# Mutations in a helical minibinder against phosphoglycerate mutase

The starting design is an 80-residue minibinder that lays its second, third and fourth helices and its C-terminal tail against phosphoglycerate mutase from an Acidimicrobiia bacterium. All structures and binding effects here are computed predictions, and experiments might show otherwise.

Target sequence: MPRLFFVRHAPTPETGSILTGRTPGVGLAEAGKTSARYAAAQFASGKFAALYTSPVQRCRETAAELASVIDLKPRVMKAFEEVDYGDWAGRKLKDLNRLKAWRHLYSAPSRVRFPNGESLAEAQSRAIAGCETIASVHKRGEHVIVVTHADVIKSVVSHYLGAPQDLFQRISVTPTSITVLDLPRNGHPTIQAVNVRSDIEGWLK

Starting binder: PSEMEKLIEKHKKELEKLLEIDFVDAIERYFELALEAKFKAKNAKDVHLIFEFEDWFKEEFERKAGPDESFKLFTLYGIG

Predicted complex (target, then binder):
């Protein structure tokens, strides 16, 4: 069974202010590169079969810091791409906070579809398909890293725990955090850790 | 105290003041100050101090704003 290490990308200059979504041209802040380097160092004693990343620039740049430590070339998996926030992408979070529709992100996520974007249900479905693809192509004892986004990781965790999507915001996933999932071909998936920032050595063996 | 400890203490004082005024302004400023601290980190000890600062703010925000408002705003500002 493969062990999947989900890494949320490091901060950008827009983190905490703008809903970047899939907007091109936004890479890591300088502070984000520093954070990614320290997070990547935690993987140095591990052996990995693959490094996967969302195609979004901030994830690719975070994955580059990991790649230098574990000596693997990142592979893009679109299944782990950021939610398509549609018309809301690029807007200030302060302005979005004023929208009635925004409240559904925490009260009824399973019913949310972003105008000219996708639904949170569709994003979850593709992320799970990505996880199952990884499970089908990797052998027992193999470890992989997946660099992706908060809502994608929350969607993956909630699904494999059997939690309704409407509760997925109860899962905290901070930048550069590490979430560990064992995904056997046969048997039960296991969430080994969620939103861990240090001391991951026990999962690397 | 180290340079990082001094920086974090300064940041905590600023955020405590903002938490008495406006929770949206406080959480927006928190993300900026956390980013500044991360930029200035020089070693693993600094990174650990930043984790403690981030935990402190989440706890202080929830204490001041209550669990419902904290959940709402951290969901919003943690998105992406």
């Amino acid at each position: 069974m493969p062990r999947l290490f989900f890494v949320r990308h490091a901060p950008t200059p827009e983190t905490g202010s703008i809903l970047t979504g899939r907007t091109p041209g936004v890479g890591l802040a300088e502070a984000g590169k520093t954070s990614a380097r320290y997070a990547a160092a935690q993987f140095a004693s591990g052996k990995f079969a693959a490094l996967y990343t969302s195609p979004v620039q901030r994830c690719r740049e975070t994955a580059a810091e990991l790649a230098s430590v574990i000596d693997l070339k990142p592979r893009v998996m679109k299944a782990f791409e950021e939610v398509d926030y549609g018309d809301w992408a690029g807007r200030k979070l302060k302005d979005l906070n004023r929208l009635k529709a925004w409240r559904h992100l925490y009260s009824a996520p399973s019913r949310v579809r972003f105008p000219n974007g996708e639904s949170l249900a569709e994003a979850q479905s593709r992320a799970i398909a990505g996880c199952e693809t990884i499970a089908s192509v990797h052998k027992r004892g193999e470890h992989v890293i997946v660099v992706t986004h908060a809502d994608v990781i929350k969607s993956v965790v909630s699904h494999y725990l059997g939690a309704p999507q409407d509760l997925f915001q109860r899962i905290s996933v901070t930048p550069t955090s590490i979430t560990v999932l064992d995904l056997p071909r046969n048997g039960h998936p296991t969430i080994q850790a969620v939103n861990v920032r240090s001391d991951i050595e026990g999962w690397l063996k | 105290p180290s340079e990082m400890e001094k920086l974090i203490e300064k940041h905590k004082k600023e955020l405590e003041k903002l938490l008495e005024i406006d929770f949206v302004d406080a959480i927006e400023r928190y993300f900026e100050l956390a980013l500044e601290a991360k930029f200035k980190a020089k070693n693993a000890k600094d990174v650990h101090l930043i984790f403690e600062f981030e935990d402190w703010f989440k706890e202080e925000f929830e204490r001041k704003a209550g669990p419902d408002e904290s959940f709402k705003l951290f969901t919003l500002y943690g998105i992406g």

On helix 2, binder V24, D25 and E28 gather around target K94, while F31, L35 and F39 cover a stretch near the target's N terminus. Helix 3 meets target Y38 and forms salt bridges from E54 and D55 to target R197. Helix 4 lies against target L93, W102 and Y106, and the tail reaches target H9 and L19. Each step mutates the parent, meaning the best design so far.

## V47F

Binder V47, on helix 3, rests against target Y38. With phenylalanine here, the design is predicted to be a far poorer binder than the parent. The variant cannot be placed reliably, so no contacts explain the drop. Valine stays.

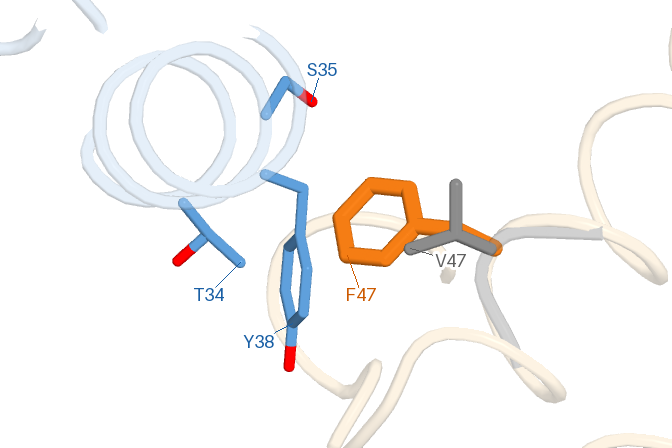
V47F laid onto the parent's pose, with the old side chain gray, the new one orange, and target T34, S35 and Y38 blue. These views use one predicted model apiece and draw its polar contacts as dashes; a bond that most other predictions lack is treated as absent in the text.

## I79M

In the binder's tail, I79 sits among target L19, Y85 and W102. Methionine is predicted to favor complex formation. It keeps L19 and Y85 and trades W102 for L105, suggesting that a flexible, unbranched chain fits this hydrophobic pocket better. I79M is carried forward.

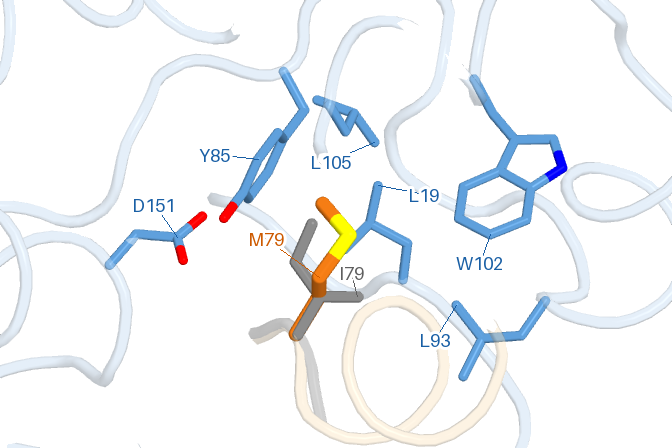
I79M among target L19, Y85, W102 and L105.

## L76V

Binder L76, on helix 4, nestles against target L93, N97 and W102. For predicted binding, valine is very harmful, and leucine stays. No dependable pose emerges. Valine probably falls short of this patch, and its beta branching suits a helix less well.

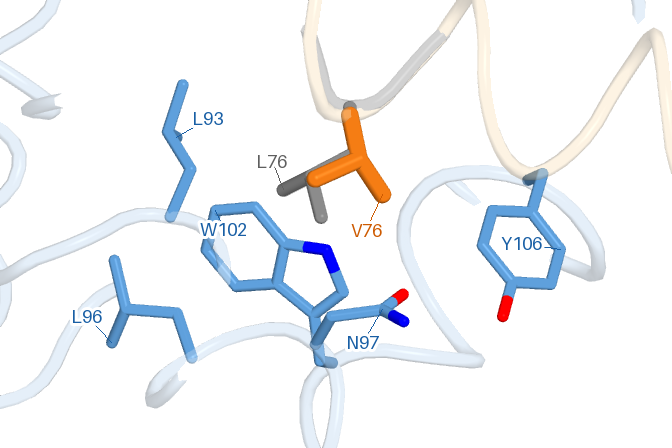
L76V with target L93, N97 and W102.

## E28Y

Binder E28 lies along target K94. The tyrosine variant is expected to bind far more weakly than the parent and is dropped. Its placement is uncertain, but a bulky neutral ring may be a poor substitute for an acid beside this lysine.

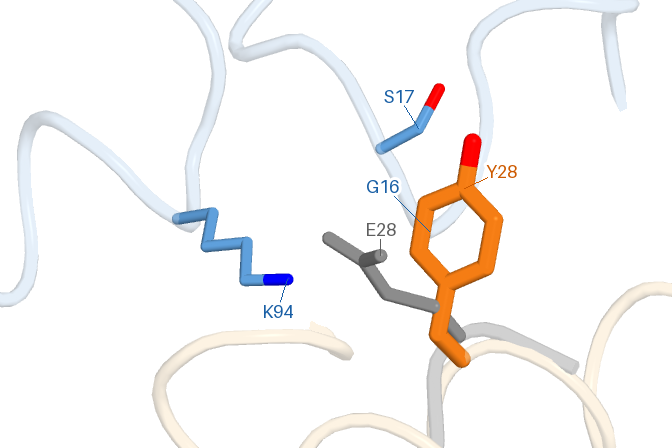
E28Y near target G16, S17 and K94.

## G80N

The binder's last residue, G80, hydrogen-bonds through its backbone to target H9. In the model, asparagine favors the complex. Its backbone now engages target R8 as well as H9, while its side chain hydrogen-bonds to the backbone of target I18, T20 and G21 and leans on L19 and T20. Binder M79 also gains a backbone bond to R8. The small amide seems to fasten the tail into a polar pocket, and G80N joins I79M in the parent.

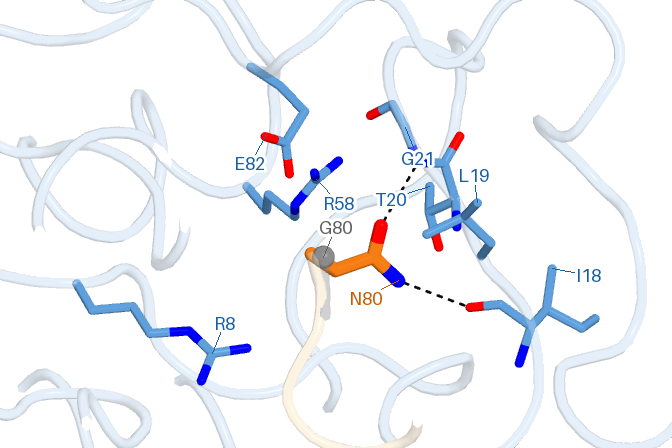
G80N with target R8, I18, L19, T20 and G21.

## F71T

Binder F71, on helix 4, contacts target Y106 and Q169. Threonine is severely detrimental to computed binding, so the parent stands. The complex has no well-defined arrangement, plausibly because a small polar residue cannot cover the surface the ring did.

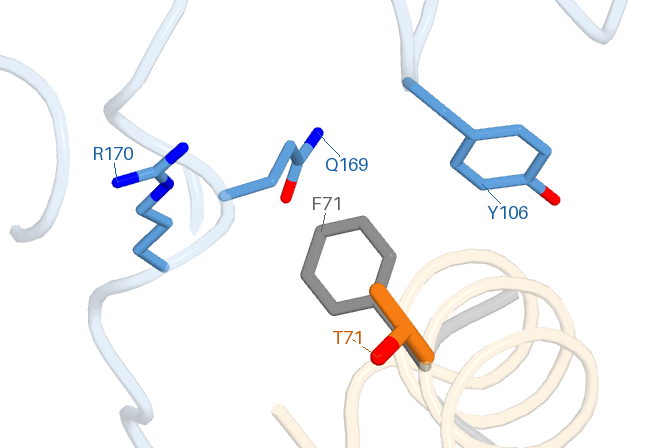
F71T laid onto the parent's pose beside target Y106, Q169 and R170.

## V47F on the I79M/G80N parent

Binder V47 still touches target Y38 when phenylalanine is tried again. This time the variant is predicted to bind better than its parent. The ring spans target T34, S35 and Y38, covering more of that helix, and V47F is kept.

Only I79M/G80N separates this step from the first. Perhaps a better-anchored tail holds the binder where the ring can be useful, though neither mutation can be singled out as the cause.

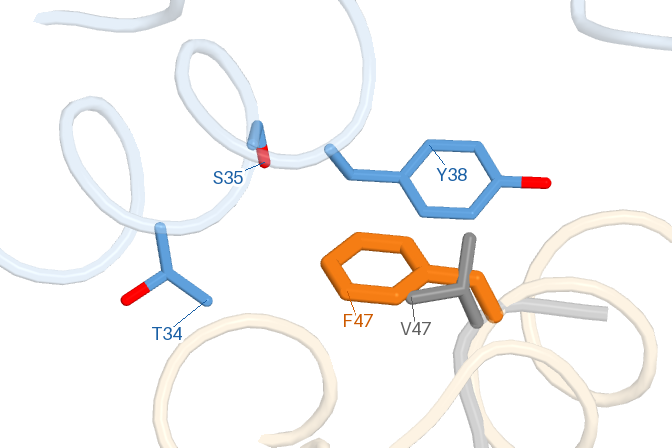
V47F with target T34, S35 and Y38.

## G78R

At the end of helix 4, binder G78 makes a backbone hydrogen bond to target R8. Arginine is predicted to disfavor association. It keeps that bond, adds one to target S172 and touches T174, while binder N80 gains a bond to target T20. These gains do not explain the result; a bulky cation near R8 may cost more than they return. Glycine stays.

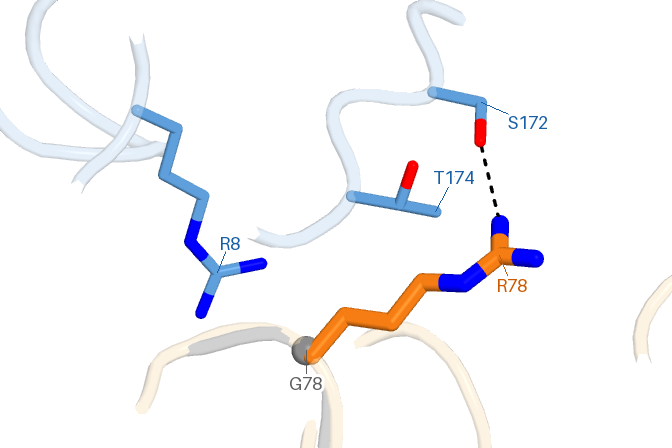
G78R with target R8, S172 and T174.

## F51M

Binder F51, on helix 3, lies against target Y38 and R197, with its backbone hydrogen-bonded to R197. Methionine hurts modelled binding and is not kept. It still touches R197 but loses the backbone bond and Y38. Binder H48 also loses its bond to Y38, and binder T75 its contact with target W102. A flat ring probably bridges Y38 and R197 better.

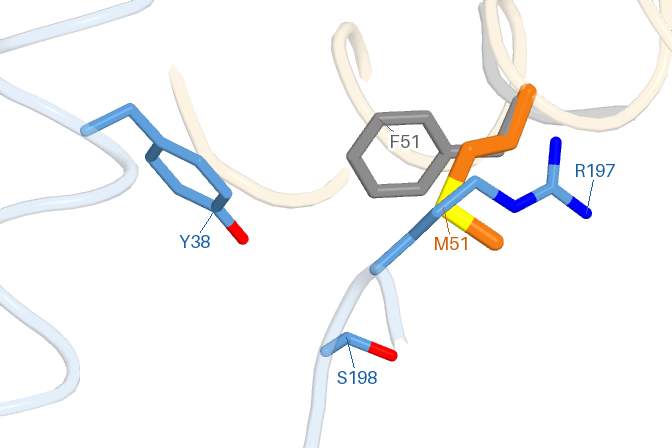
F51M with target Y38, R197 and S198.

## L35M

On helix 2, binder L35 covers target P11 and A31. The methionine variant is predicted to be on par with the parent. It touches the same residues, so this patch appears content with either medium-sized hydrophobic chain. Leucine is retained.

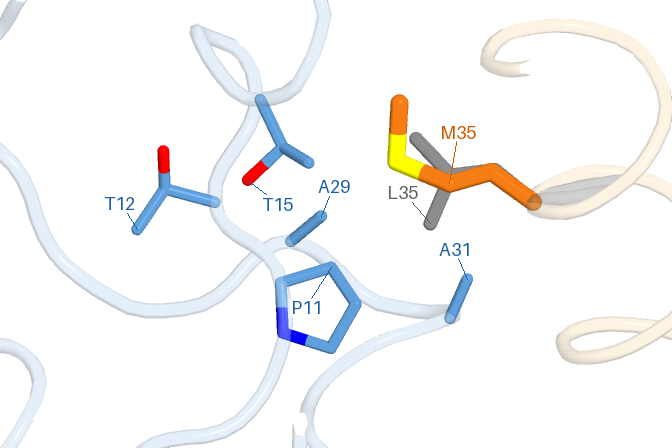
L35M beside target P11 and A31.

## L73S

Binder L73, on helix 4, only grazes target N97. Serine is expected to disfavor complex formation strongly and is set aside. No reliable pose results, and so slight a contact hardly accounts for that. Leucine may instead support the binder's own fold, keeping helix 4 in position.

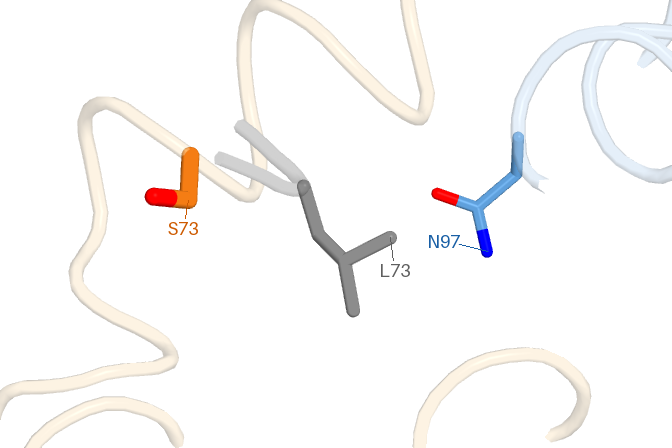
L73S laid onto the parent's pose near target N97.

## F51Y

This step adds a hydroxyl to binder F51, the ring that contacts target Y38 and R197. The effect on predicted binding is harmful. Tyrosine touches both residues, but the backbone bond to R197 and binder H48's bond to Y38 disappear, as they did with methionine. The site seems to need phenylalanine's particular fit, and F51 stays.

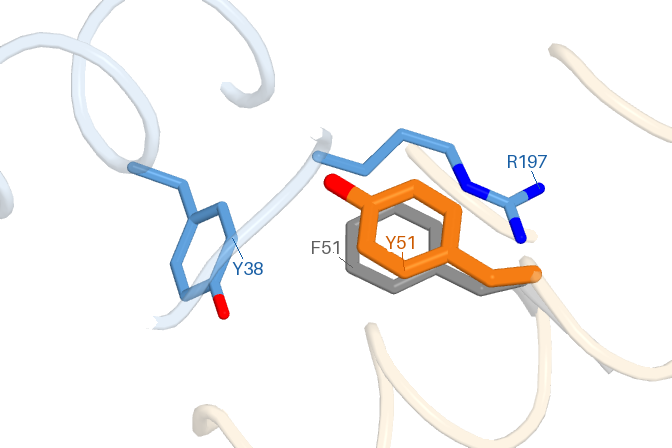
F51Y with target Y38 and R197.

## T75S

In the parent, binder T75 sits against target W102 and Q169. Serine gives what is computed to be a poorer binder. It keeps Q169 but exchanges W102 for Y106, and the tail's contacts shift: binder M79 loses target R8, L19 and Y85. New contacts from binder F71 to target R170, and from binder N80 to target K154 and Q169, apparently do not compensate. Threonine is retained, and its methyl group may help keep the tail seated.

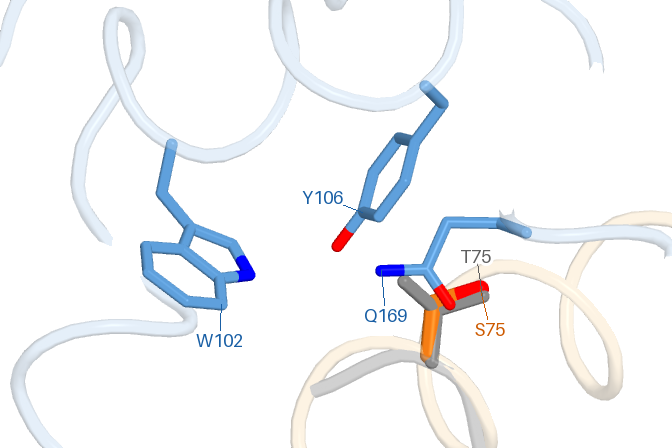
T75S with target W102, Y106 and Q169.

## E28D

Binder E28 now both lies along target K94 and forms a salt bridge with it. Shortening it to aspartate is predicted to work strongly against the complex. Both interactions survive, yet binder F31 loses target T15, binder Y77 its bond to the K94 backbone, and binder M79 its bond to target R8. The shorter acid may pull the binder out of position to reach the lysine. Glutamate stays.

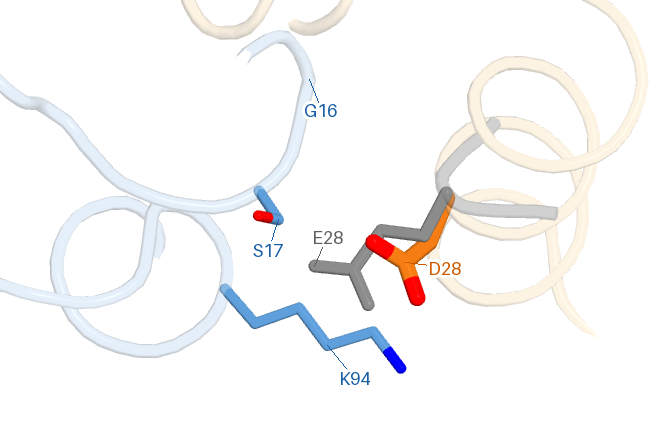
E28D near target G16, S17 and K94.

## H48I

Binder H48, on helix 3, hydrogen-bonds to target Y38. For modelled binding, isoleucine is of little consequence. It merely brushes target Y38 and S198, and binder T75 loses its contact with target W102, so neither that contact nor the histidine's bond looks essential. The parent is unchanged.

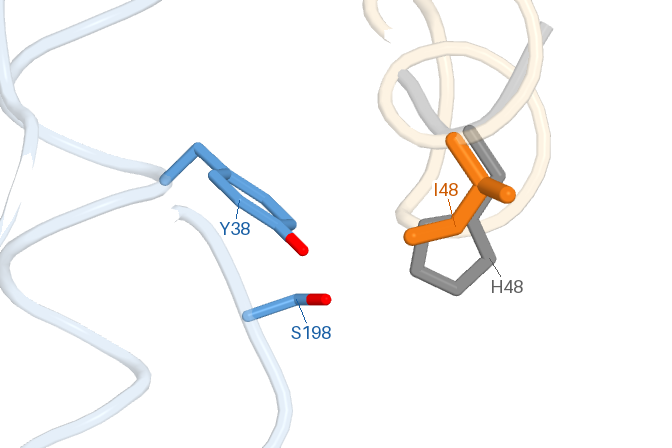
H48I with target Y38 and S198.

## N80L

Binder N80 ties the tail to target R8, H9 and the loop from I18 to G21. With leucine, the design is predicted to bind less well than the parent. The residue moves to target Q169 and makes backbone bonds to S172 and V173, while binder T75, Y77 and M79 lose interactions. Leucine has no amide to offer the loop, which probably releases the tail. Asparagine stays.

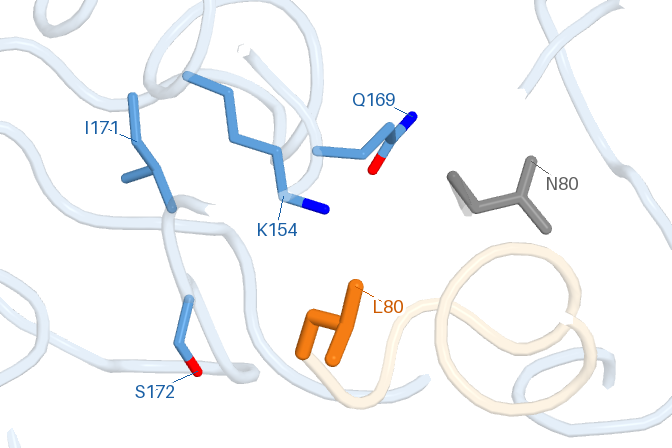
N80L, with the parent laid onto the new pose, near target K154, Q169 and S172.

## T75L

Here leucine replaces binder T75 against target W102 and Q169. The mutation is predicted to leave complex formation about unchanged. Leucine touches the same residues, which, together with the serine result, suggests that nonpolar contact matters more here than the hydroxyl. Threonine is kept.

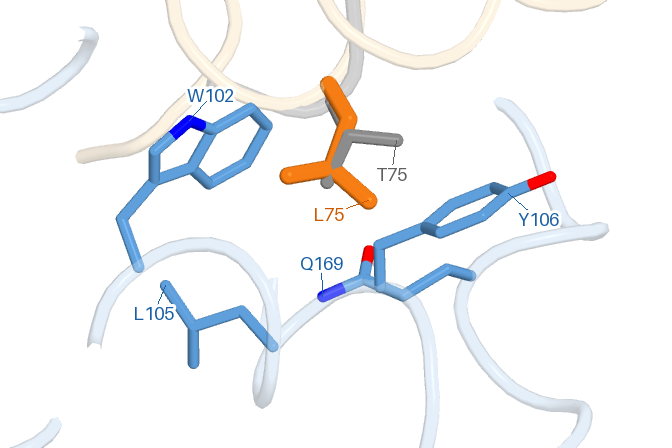
T75L among target W102, L105, Y106 and Q169.

## V47F/I79M/G80N

The best design overall carries V47F/I79M/G80N. It is predicted to bind far better than the start, and its interface is modelled with confidence.

Final binder: PSEMEKLIEKHKKELEKLLEIDFVDAIERYFELALEAKFKAKNAKDFHLIFEFEDWFKEEFERKAGPDESFKLFTLYGMN

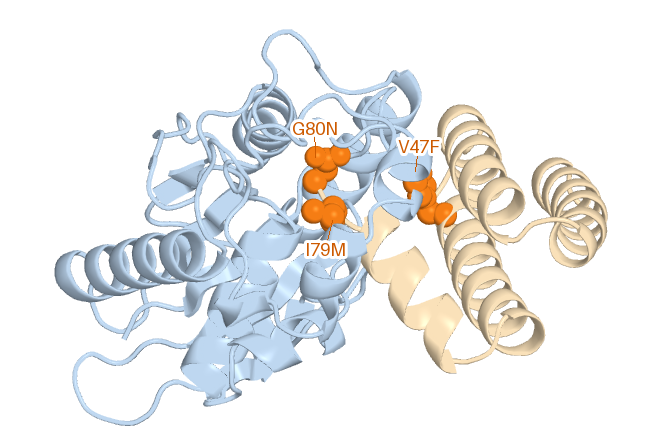
The final complex, with the target pale blue, the binder pale orange and the V47F/I79M/G80N side chains as orange spheres.

## What this target wants from a binder

The predictions favor a tail anchored beside target R8 and H9, with glycine at binder position 78, methionine at 79 for the pocket of target L19, Y85 and L105, and asparagine at 80 to bond with the target's loop backbone. Arginine at 78 and leucine at 80 fare worse despite making new contacts.

Along the binder's helices, they favor substantial hydrophobic side chains: F71 and L76 against target Y106 and W102 respectively, F51 across target Y38 and R197, and F47 once the tail carries I79M/G80N. Acids face target K94 and R197, and at binder position 28 glutamate's length appears to matter along with its charge.

Binder positions 35, 48 and 75 have some latitude, accepting methionine, isoleucine and leucine respectively. The changes to avoid are smaller residues at 71, 75 or 76, methionine or tyrosine at 51, tyrosine or aspartate at 28, and serine at 73, where leucine seems to matter even though it scarcely meets the target.